# Substitutions in a minibinder against DNA ligase

The target was a DNA ligase, possibly a single domain of it, and the binder was a 76-residue minibinder. All structures and binding outcomes described here were computed rather than measured.

Target sequence: MSKLNRYRRKRDFRRTPEPRGGGERPITQLRFSIQKHAASHLHYDLRLEMDGVLKSWAIPKRPSLSPSERRLAIRTEDHPLSYRNFHGRIPKGEYGAGLVTVWDRGTYRGQHGGSEQDLLRGLRKGSLSFVLRGRKLRGDYALVRFKPPNQWLLIKTRDRRASTHEPPKSSRRARRSVK

Starting design: MTPEDELLLRQFFALAEKISEDEFIEFAAEGGLLSITDLPDGRTRVDIALEGYEEISFTFSNGRVSAVELEPEPKR

Folding the sequences together gives this model.
Amino acid sequence: MSKLNRYRRKRDFRRTPEPRGGGERPITQLRFSIQKHAASHLHYDLRLEMDGVLKSWAIPKRPSLSPSERRLAIRTEDHPLSYRNFHGRIPKGEYGAGLVTVWDRGTYRGQHGGSEQDLLRGLRKGSLSFVLRGRKLRGDYALVRFKPPNQWLLIKTRDRRASTHEPPKSSRRARRSVK
Amino acid sequence: MTPEDELLLRQFFALAEKISEDEFIEFAAEGGLLSITDLPDGRTRVDIALEGYEEISFTFSNGRVSAVELEPEPKR
């Protein structure tokens, strides 16, 4: 079975501007991207180049810079390498309808200098540790399987400059506490 | 805060009060979970998607719910 089989089954390439994929050349430096997807529910899609495709997770909340925060990341179908730079509108009625923009992009590597095979082993075992070199996300991150088959957590792992503080949102307006 | 919001908060607090933090997170992982935050004072905040709101947040102290908050969506 092609690694892109699920990706292609979900799409009608006569109606979507998304690339069909295939024929892409792998490169030696692994790349990542994060696409902001303004669909019916806003989310962020993390793409990691691995094994000739983009291993992919949907993240409902903006990725964190803080080691105290663990974001839900739902594993989705593999995407073609050419999707890394995709931006545009997916039409209504199609899978994933909405506006896609590139939110972050860069390179990544295994945290301990591991090979791509080590990363693939980690993916199968449910634990990846890597270093992002993006415009927005930089430093040590992990993806850890939280609940099979597809629920993971995206975690910023410790660095000395990471903030654990998040600005209050509307907490002063709606807060209640237990006596 | 509206009377509807206050009632909703009380209902969610009452439900969360009946189970441990770990049990709550297991339940949330089946739908709606957004984020889990380790607060500096040792508490844990769990953010959940809720229709009609930006999110609803549950804070746990020593494994038991101690606060529930609603974050409204921006004005429509």

In the starting model, binder strand 1 paired with a target strand, with backbone hydrogen bonds from L34, I36 and D38 to target L72, R70 and S68, respectively. Binder I25 and A29 in helix 2, together with loop residue L33, gathered around target F146. The binder's acidic residues formed salt bridges: E30 with target K147, D38 with target R70, D47 and E55 with target K61, and E69 with target R175. Binder M1 and L9 rested against target R176.

## 1. I36E

With I36E, the binder was predicted to bind the target far less tightly. In strand 1, I36 had made a backbone hydrogen bond with target R70 and lain against that residue. The variant could not be placed reliably on the target. Glutamate might seem a natural partner for arginine, but the result suggested that this site depended on the shape and nonpolar surface of isoleucine, whose branched side chain also favors a strand conformation.

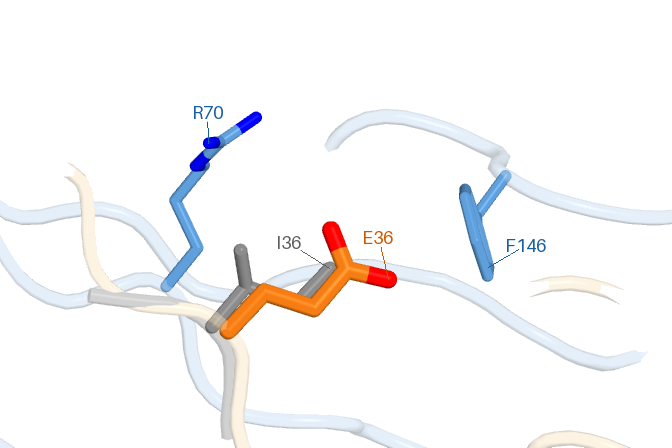
I36E is overlaid on the earlier pose near target R70 and F146, with the old side chain gray, the new one orange and target residues blue. Dashes in these pictures mark polar contacts in a single prediction; the description keeps to bonds found in a majority of the models.

## 2. E6D, L9Y and A67P

There was reason to expect that E6D, L9Y and A67P together made binding weaker. In helix 1, L9 had touched target R176, while neither E6 nor strand 4 residue A67 had a stable target contact. The variant's position on the target was uncertain. Proline removes a backbone hydrogen-bond donor and may have disturbed strand 4, although its effect could not be separated from the other two.

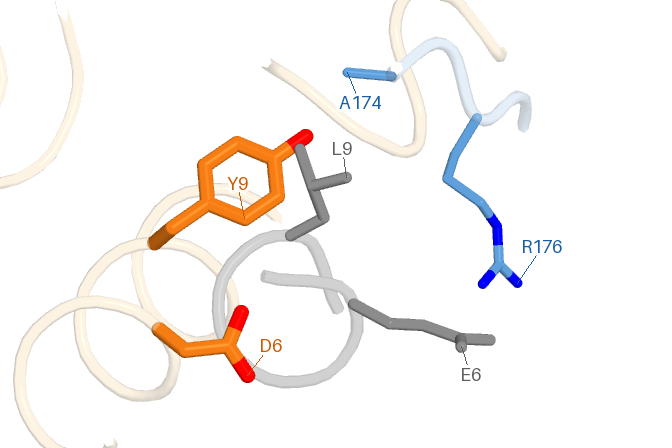
L9Y and E6D are overlaid on the earlier pose near target A174 and R176.

## 3. L33Y

The computed binding call for L33Y was a large loss. L33, in the loop leading into strand 1, had nestled against target F146, and no dependable binding mode emerged with tyrosine. An aromatic pair was possible in principle, but the larger, rigid ring probably fitted this space less well than leucine. The starting design remained the best so far.

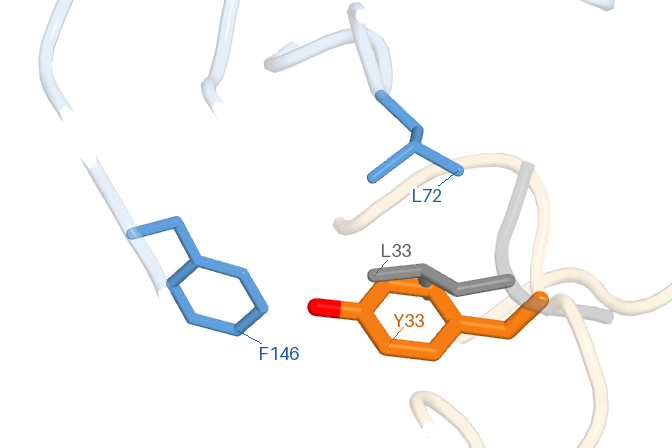
L33Y is overlaid on the earlier pose near target L72 and F146.

## 4. E26M

In silico, the E26M variant's predicted affinity improved over the best design so far. E26, in helix 2, had only grazed target K147, whereas methionine lay against it. Lysine carries a hydrocarbon stretch below its charged tip, and a flexible nonpolar side chain plausibly made better use of that surface. Binder I25 lost its contact with target F146, evidently a tolerable cost. E26M was carried forward.

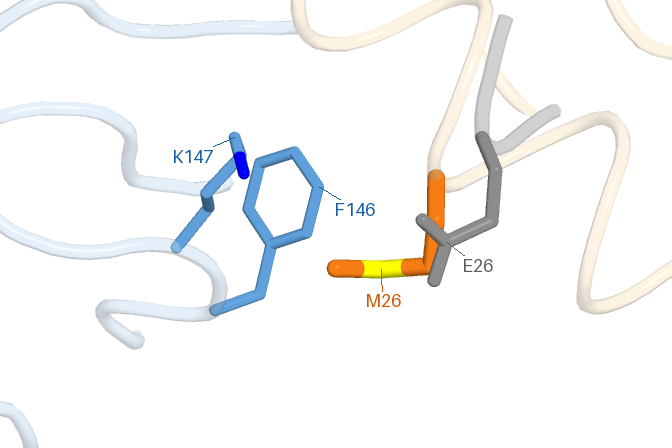
E26M is shown with target F146 and K147.

## 5. E54V, E71L and P74V

With E54V, E71L and P74V, the modelled binder appeared to hold the target much less tightly. E71 in strand 4 had brushed target K169 and R175, while E54 in strand 3 and loop residue P74 had no persistent contacts. The variant had no well-defined placement. Removing negative charge may have reduced attraction to this basic target, but such faint contacts did not explain the size of the loss.

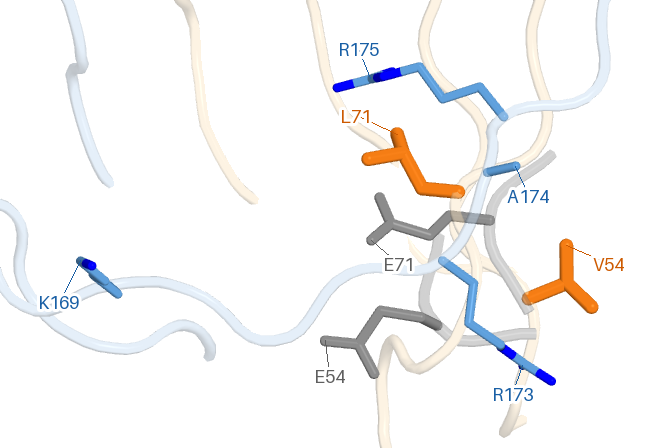
E71L and E54V are shown with target K169, R173, A174 and R175.

## 6. L33H, D38E and E69D

Binding was expected to be much weaker with L33H, D38E and E69D. In the best design so far, loop residue L33 leaned on target L72, and D38 in strand 1 combined a backbone hydrogen bond to target S68 with a salt bridge to target R70. Binder E69 in strand 4 no longer had a steady partner. The new complex was too uncertain to interpret. A polar ring at 33 or a longer acid at 38 could each have upset the strand pairing.

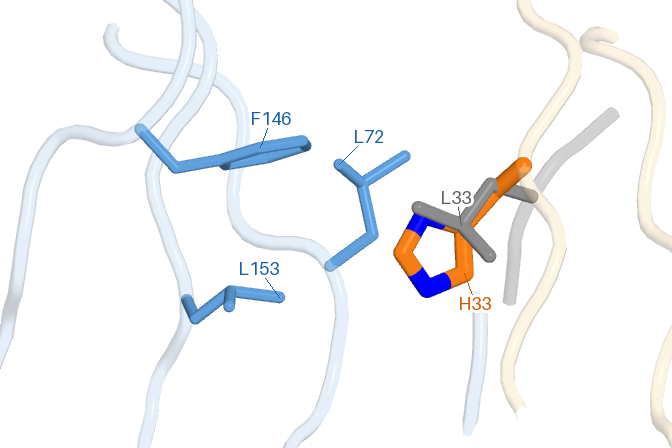
L33H is overlaid on the earlier pose near target L72, F146 and L153.

## 7. S20T, E30D and L34Q

For S20T, E30D and L34Q, the predicted result was a gain in binding. Loop position 20 had no lasting target contact before or after. In helix 2, the shorter D30 kept the salt bridge to target K147 but gave up the accompanying packing. In strand 1, Q34 retained the backbone hydrogen bond with target L72 while losing leucine's contacts with target P60 and K61.

The binder shifted, and A29 lost its hydrogen bond to target Q151, as T37 did its contact with target S68. These losses did not account for the improvement. All three substitutions were kept.

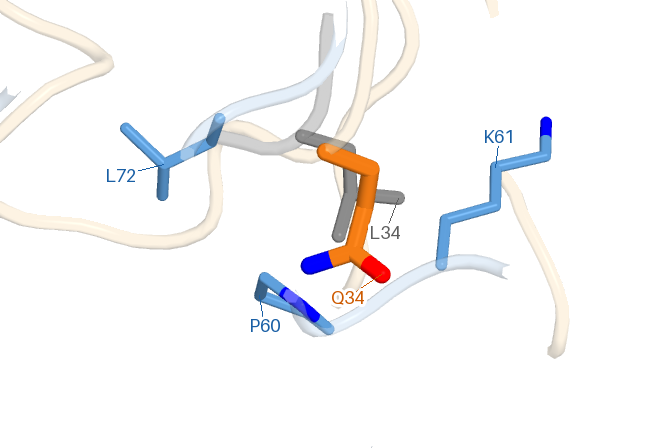
L34Q is shown with target P60, K61 and L72.

## 8. V46I, A49G and T59I

The computed affinity of the V46I, A49G and T59I variant rose above that of the best design so far. These positions lay in strand 2, a loop and strand 3, respectively, and none engaged the target steadily in either design. The binder's placement changed. Isoleucine may have improved packing within the binder's own fold, though the interface offered no direct explanation. The set was carried forward.

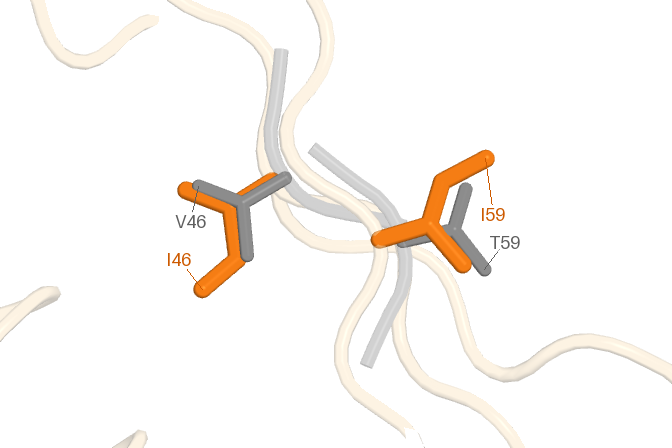
V46I and T59I are shown, with no target residue near enough to draw.

## 9. L33F

With L33F, the binder was predicted to bind far less tightly. Leucine in this loop had touched target L72, and phenylalanine reached target F146 and L153 as well. However, the binder moved, and I36 lost its contact with target L153. The ring may have made room for itself at the expense of the neighboring strand, consistent with the tyrosine and histidine variants. Touching more of the target did not amount to a better fit.

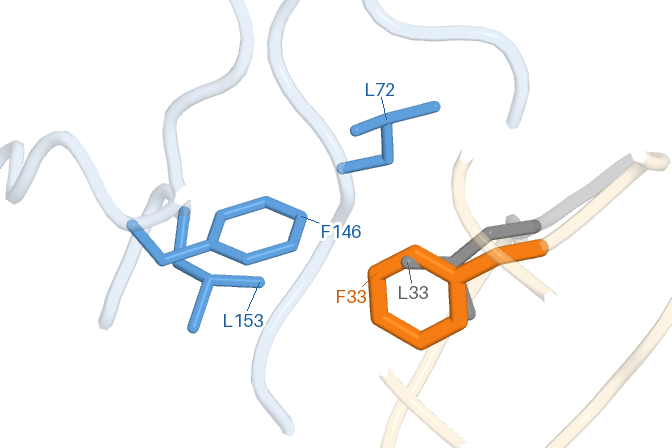
L33F is shown with target L72, F146 and L153.

## 10. Q11R, F13I and L15K

There was reason to expect stronger binding from Q11R, F13I and L15K. All three lay in helix 1, without sustained target contact before or after. The binder settled differently, with L33 regaining target F146 and loop residue E51 forming a hydrogen bond to target H41. The benefit was therefore probably indirect, perhaps through the way helix 1 supported the fold, and could not be assigned to one substitution. All three were retained.

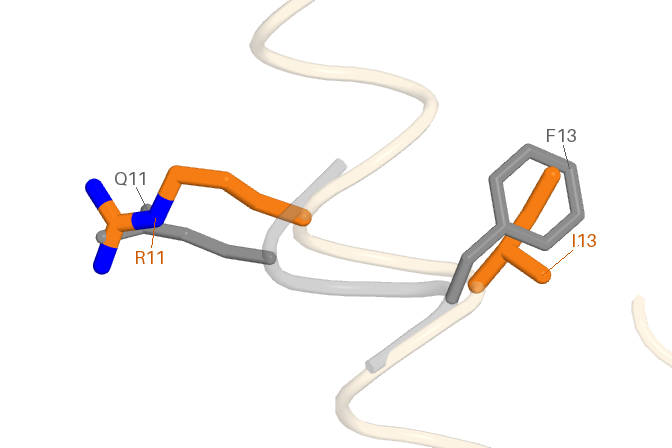
Q11R and F13I are shown, with no target residue near enough to draw.

## 11. D30T, D47H and E55L

The computed call for D30T, D47H and E55L was a large loss in binding. D30 in helix 2 had formed a salt bridge with target K147, while D47 and E55, in strands 2 and 3, had both paired with target K61. No reliable arrangement was found for the variant. Stripping the acidic partners from both lysines was a likely cause, although the individual costs remained unknown.

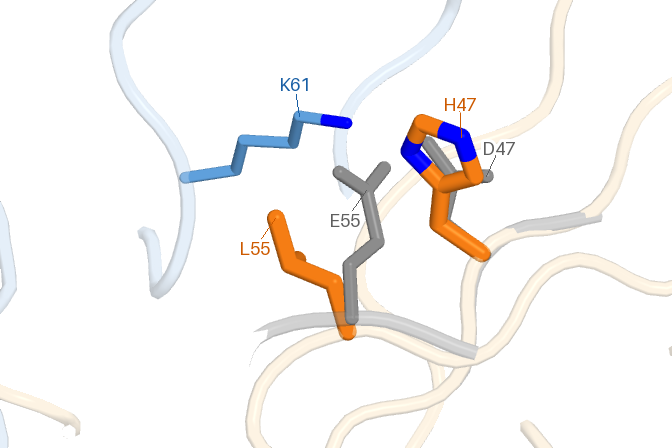
E55L and D47H are overlaid on the earlier pose near target K61.

## 12. P3E, M26Q and S35D

With P3E, M26Q and S35D, modelled affinity declined sharply relative to the best design so far. Position 3 in helix 1 had no regular target partner in either design. Q26 in helix 2 preserved a backbone hydrogen bond to target K147 but lost methionine's packing against target F146 and K147.

In strand 1, S35 had hydrogen-bonded to target R71 and the backbone of target R70. D35 instead lay against target K61 and R71 and formed a salt bridge with the latter, while the binder shifted and Q34 met target P60. The new contacts apparently did not compensate for the lost packing and hydrogen bonding.

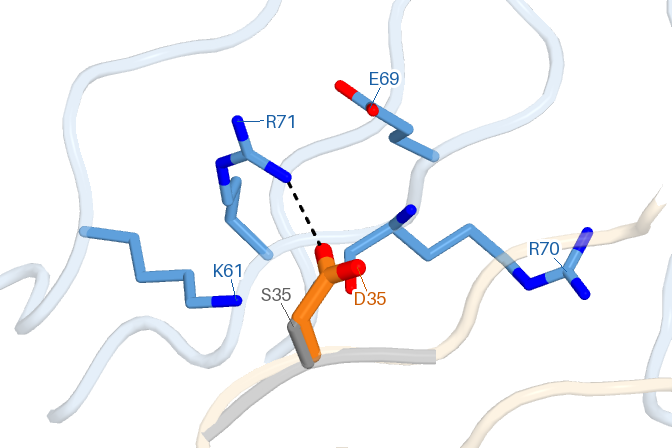
S35D is shown with target K61, E69, R70 and R71, with the old binder overlaid on the new pose.

## 13. L33F, I36L and R45L

With L33F, I36L and R45L, the modelled binder appeared to bind much less tightly. Loop residue L33 had contacted target L72 and F146, and I36 in strand 1 had rested on target R70 and L153. R45 in strand 2 had only skimmed target E69. The variant's binding mode was unresolved. Because L33F had already fared badly alone, this result said little about the other two substitutions.

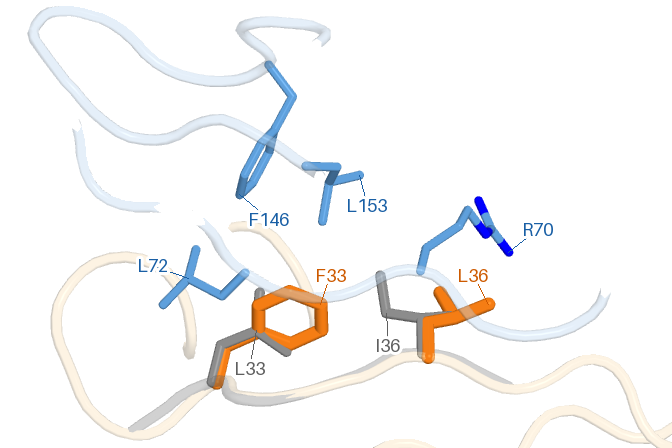
I36L and L33F are overlaid on the earlier pose near target R70, L72, F146 and L153.

## 14. M26R, I36G and E55D

M26R, I36G and E55D were expected to weaken binding greatly. The variant gave no trustworthy complex, leaving several possible causes. Arginine put a positive charge on helix 2 where M26 had lain against target F146 and K147. Glycine removed the strand 1 side chain that met target R70 and L153, and made the backbone more flexible. In strand 3, aspartate shortened the acid that had reached target K61.

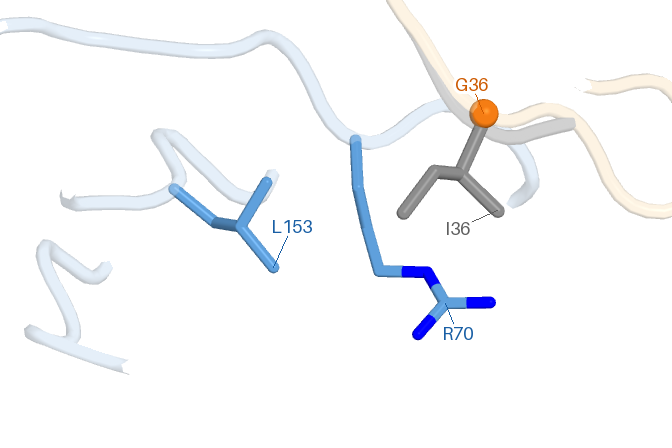
I36G is overlaid on the earlier pose near target R70 and L153.

## 15. L33F, D47E and E55R

The predicted binding call for L33F, D47E and E55R was a large loss. Loop residue L33 had fitted against target L72 and F146, and the acids on strands 2 and 3 had shared target K61. The variant could not be positioned with confidence. D47E preserved the charge, whereas E55R reversed it and may have repelled the lysine, but L33F alone might have been enough to explain the result.

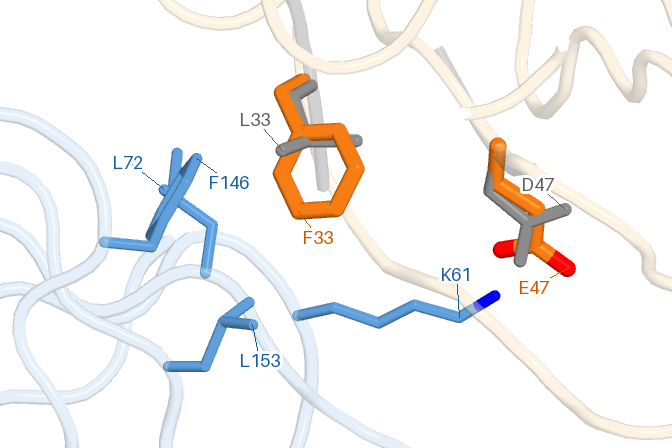
L33F and D47E are overlaid on the earlier pose near target K61, L72, F146 and L153.

## The resulting design

Variant 10 was the best overall, carrying Q11R, F13I, L15K, S20T, E26M, E30D, L34Q, V46I, A49G and T59I. Its predicted binding was far better than that of the starting design, and its interface was modelled with confidence.

Final sequence: MTPEDELLLRRFIAKAEKITEDEFIMFAADGGLQSITDLPDGRTRIDIGLEGYEEISFIFSNGRVSAVELEPEPKR

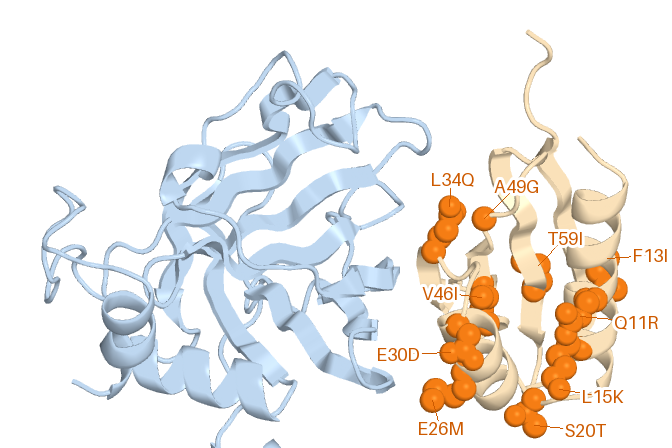
The whole final complex is shown with the target pale blue, the binder pale orange and side chains that differ from the start as orange spheres.

## What the target wanted from a binder

The predictions favored a strand at binder positions 34 to 38, paired through its backbone with target S68, R70 and L72. Along it, the best design kept a small hydrogen-bonding serine at 35, a branched nonpolar isoleucine at 36 and an aspartate at 38 for target R70. Position 34 held its backbone bond as either leucine or glutamine.

Beside the strand, the models favored nonpolar packing around target F146 from M26, A29 and L33, with the methionine also covering target K147. Acids at 30, 47 and 55 complemented target K147 and K61, and E51 reached target H41. Grouped substitutions away from the interface also helped, presumably by adjusting how the binder sat.

The clearest things to avoid were an aromatic ring at 33 and glutamate at 36, each tested alone. Evidence from combined substitutions also argued against polar or charged replacements for M26 and against removing or reversing the charges that faced the target's lysines.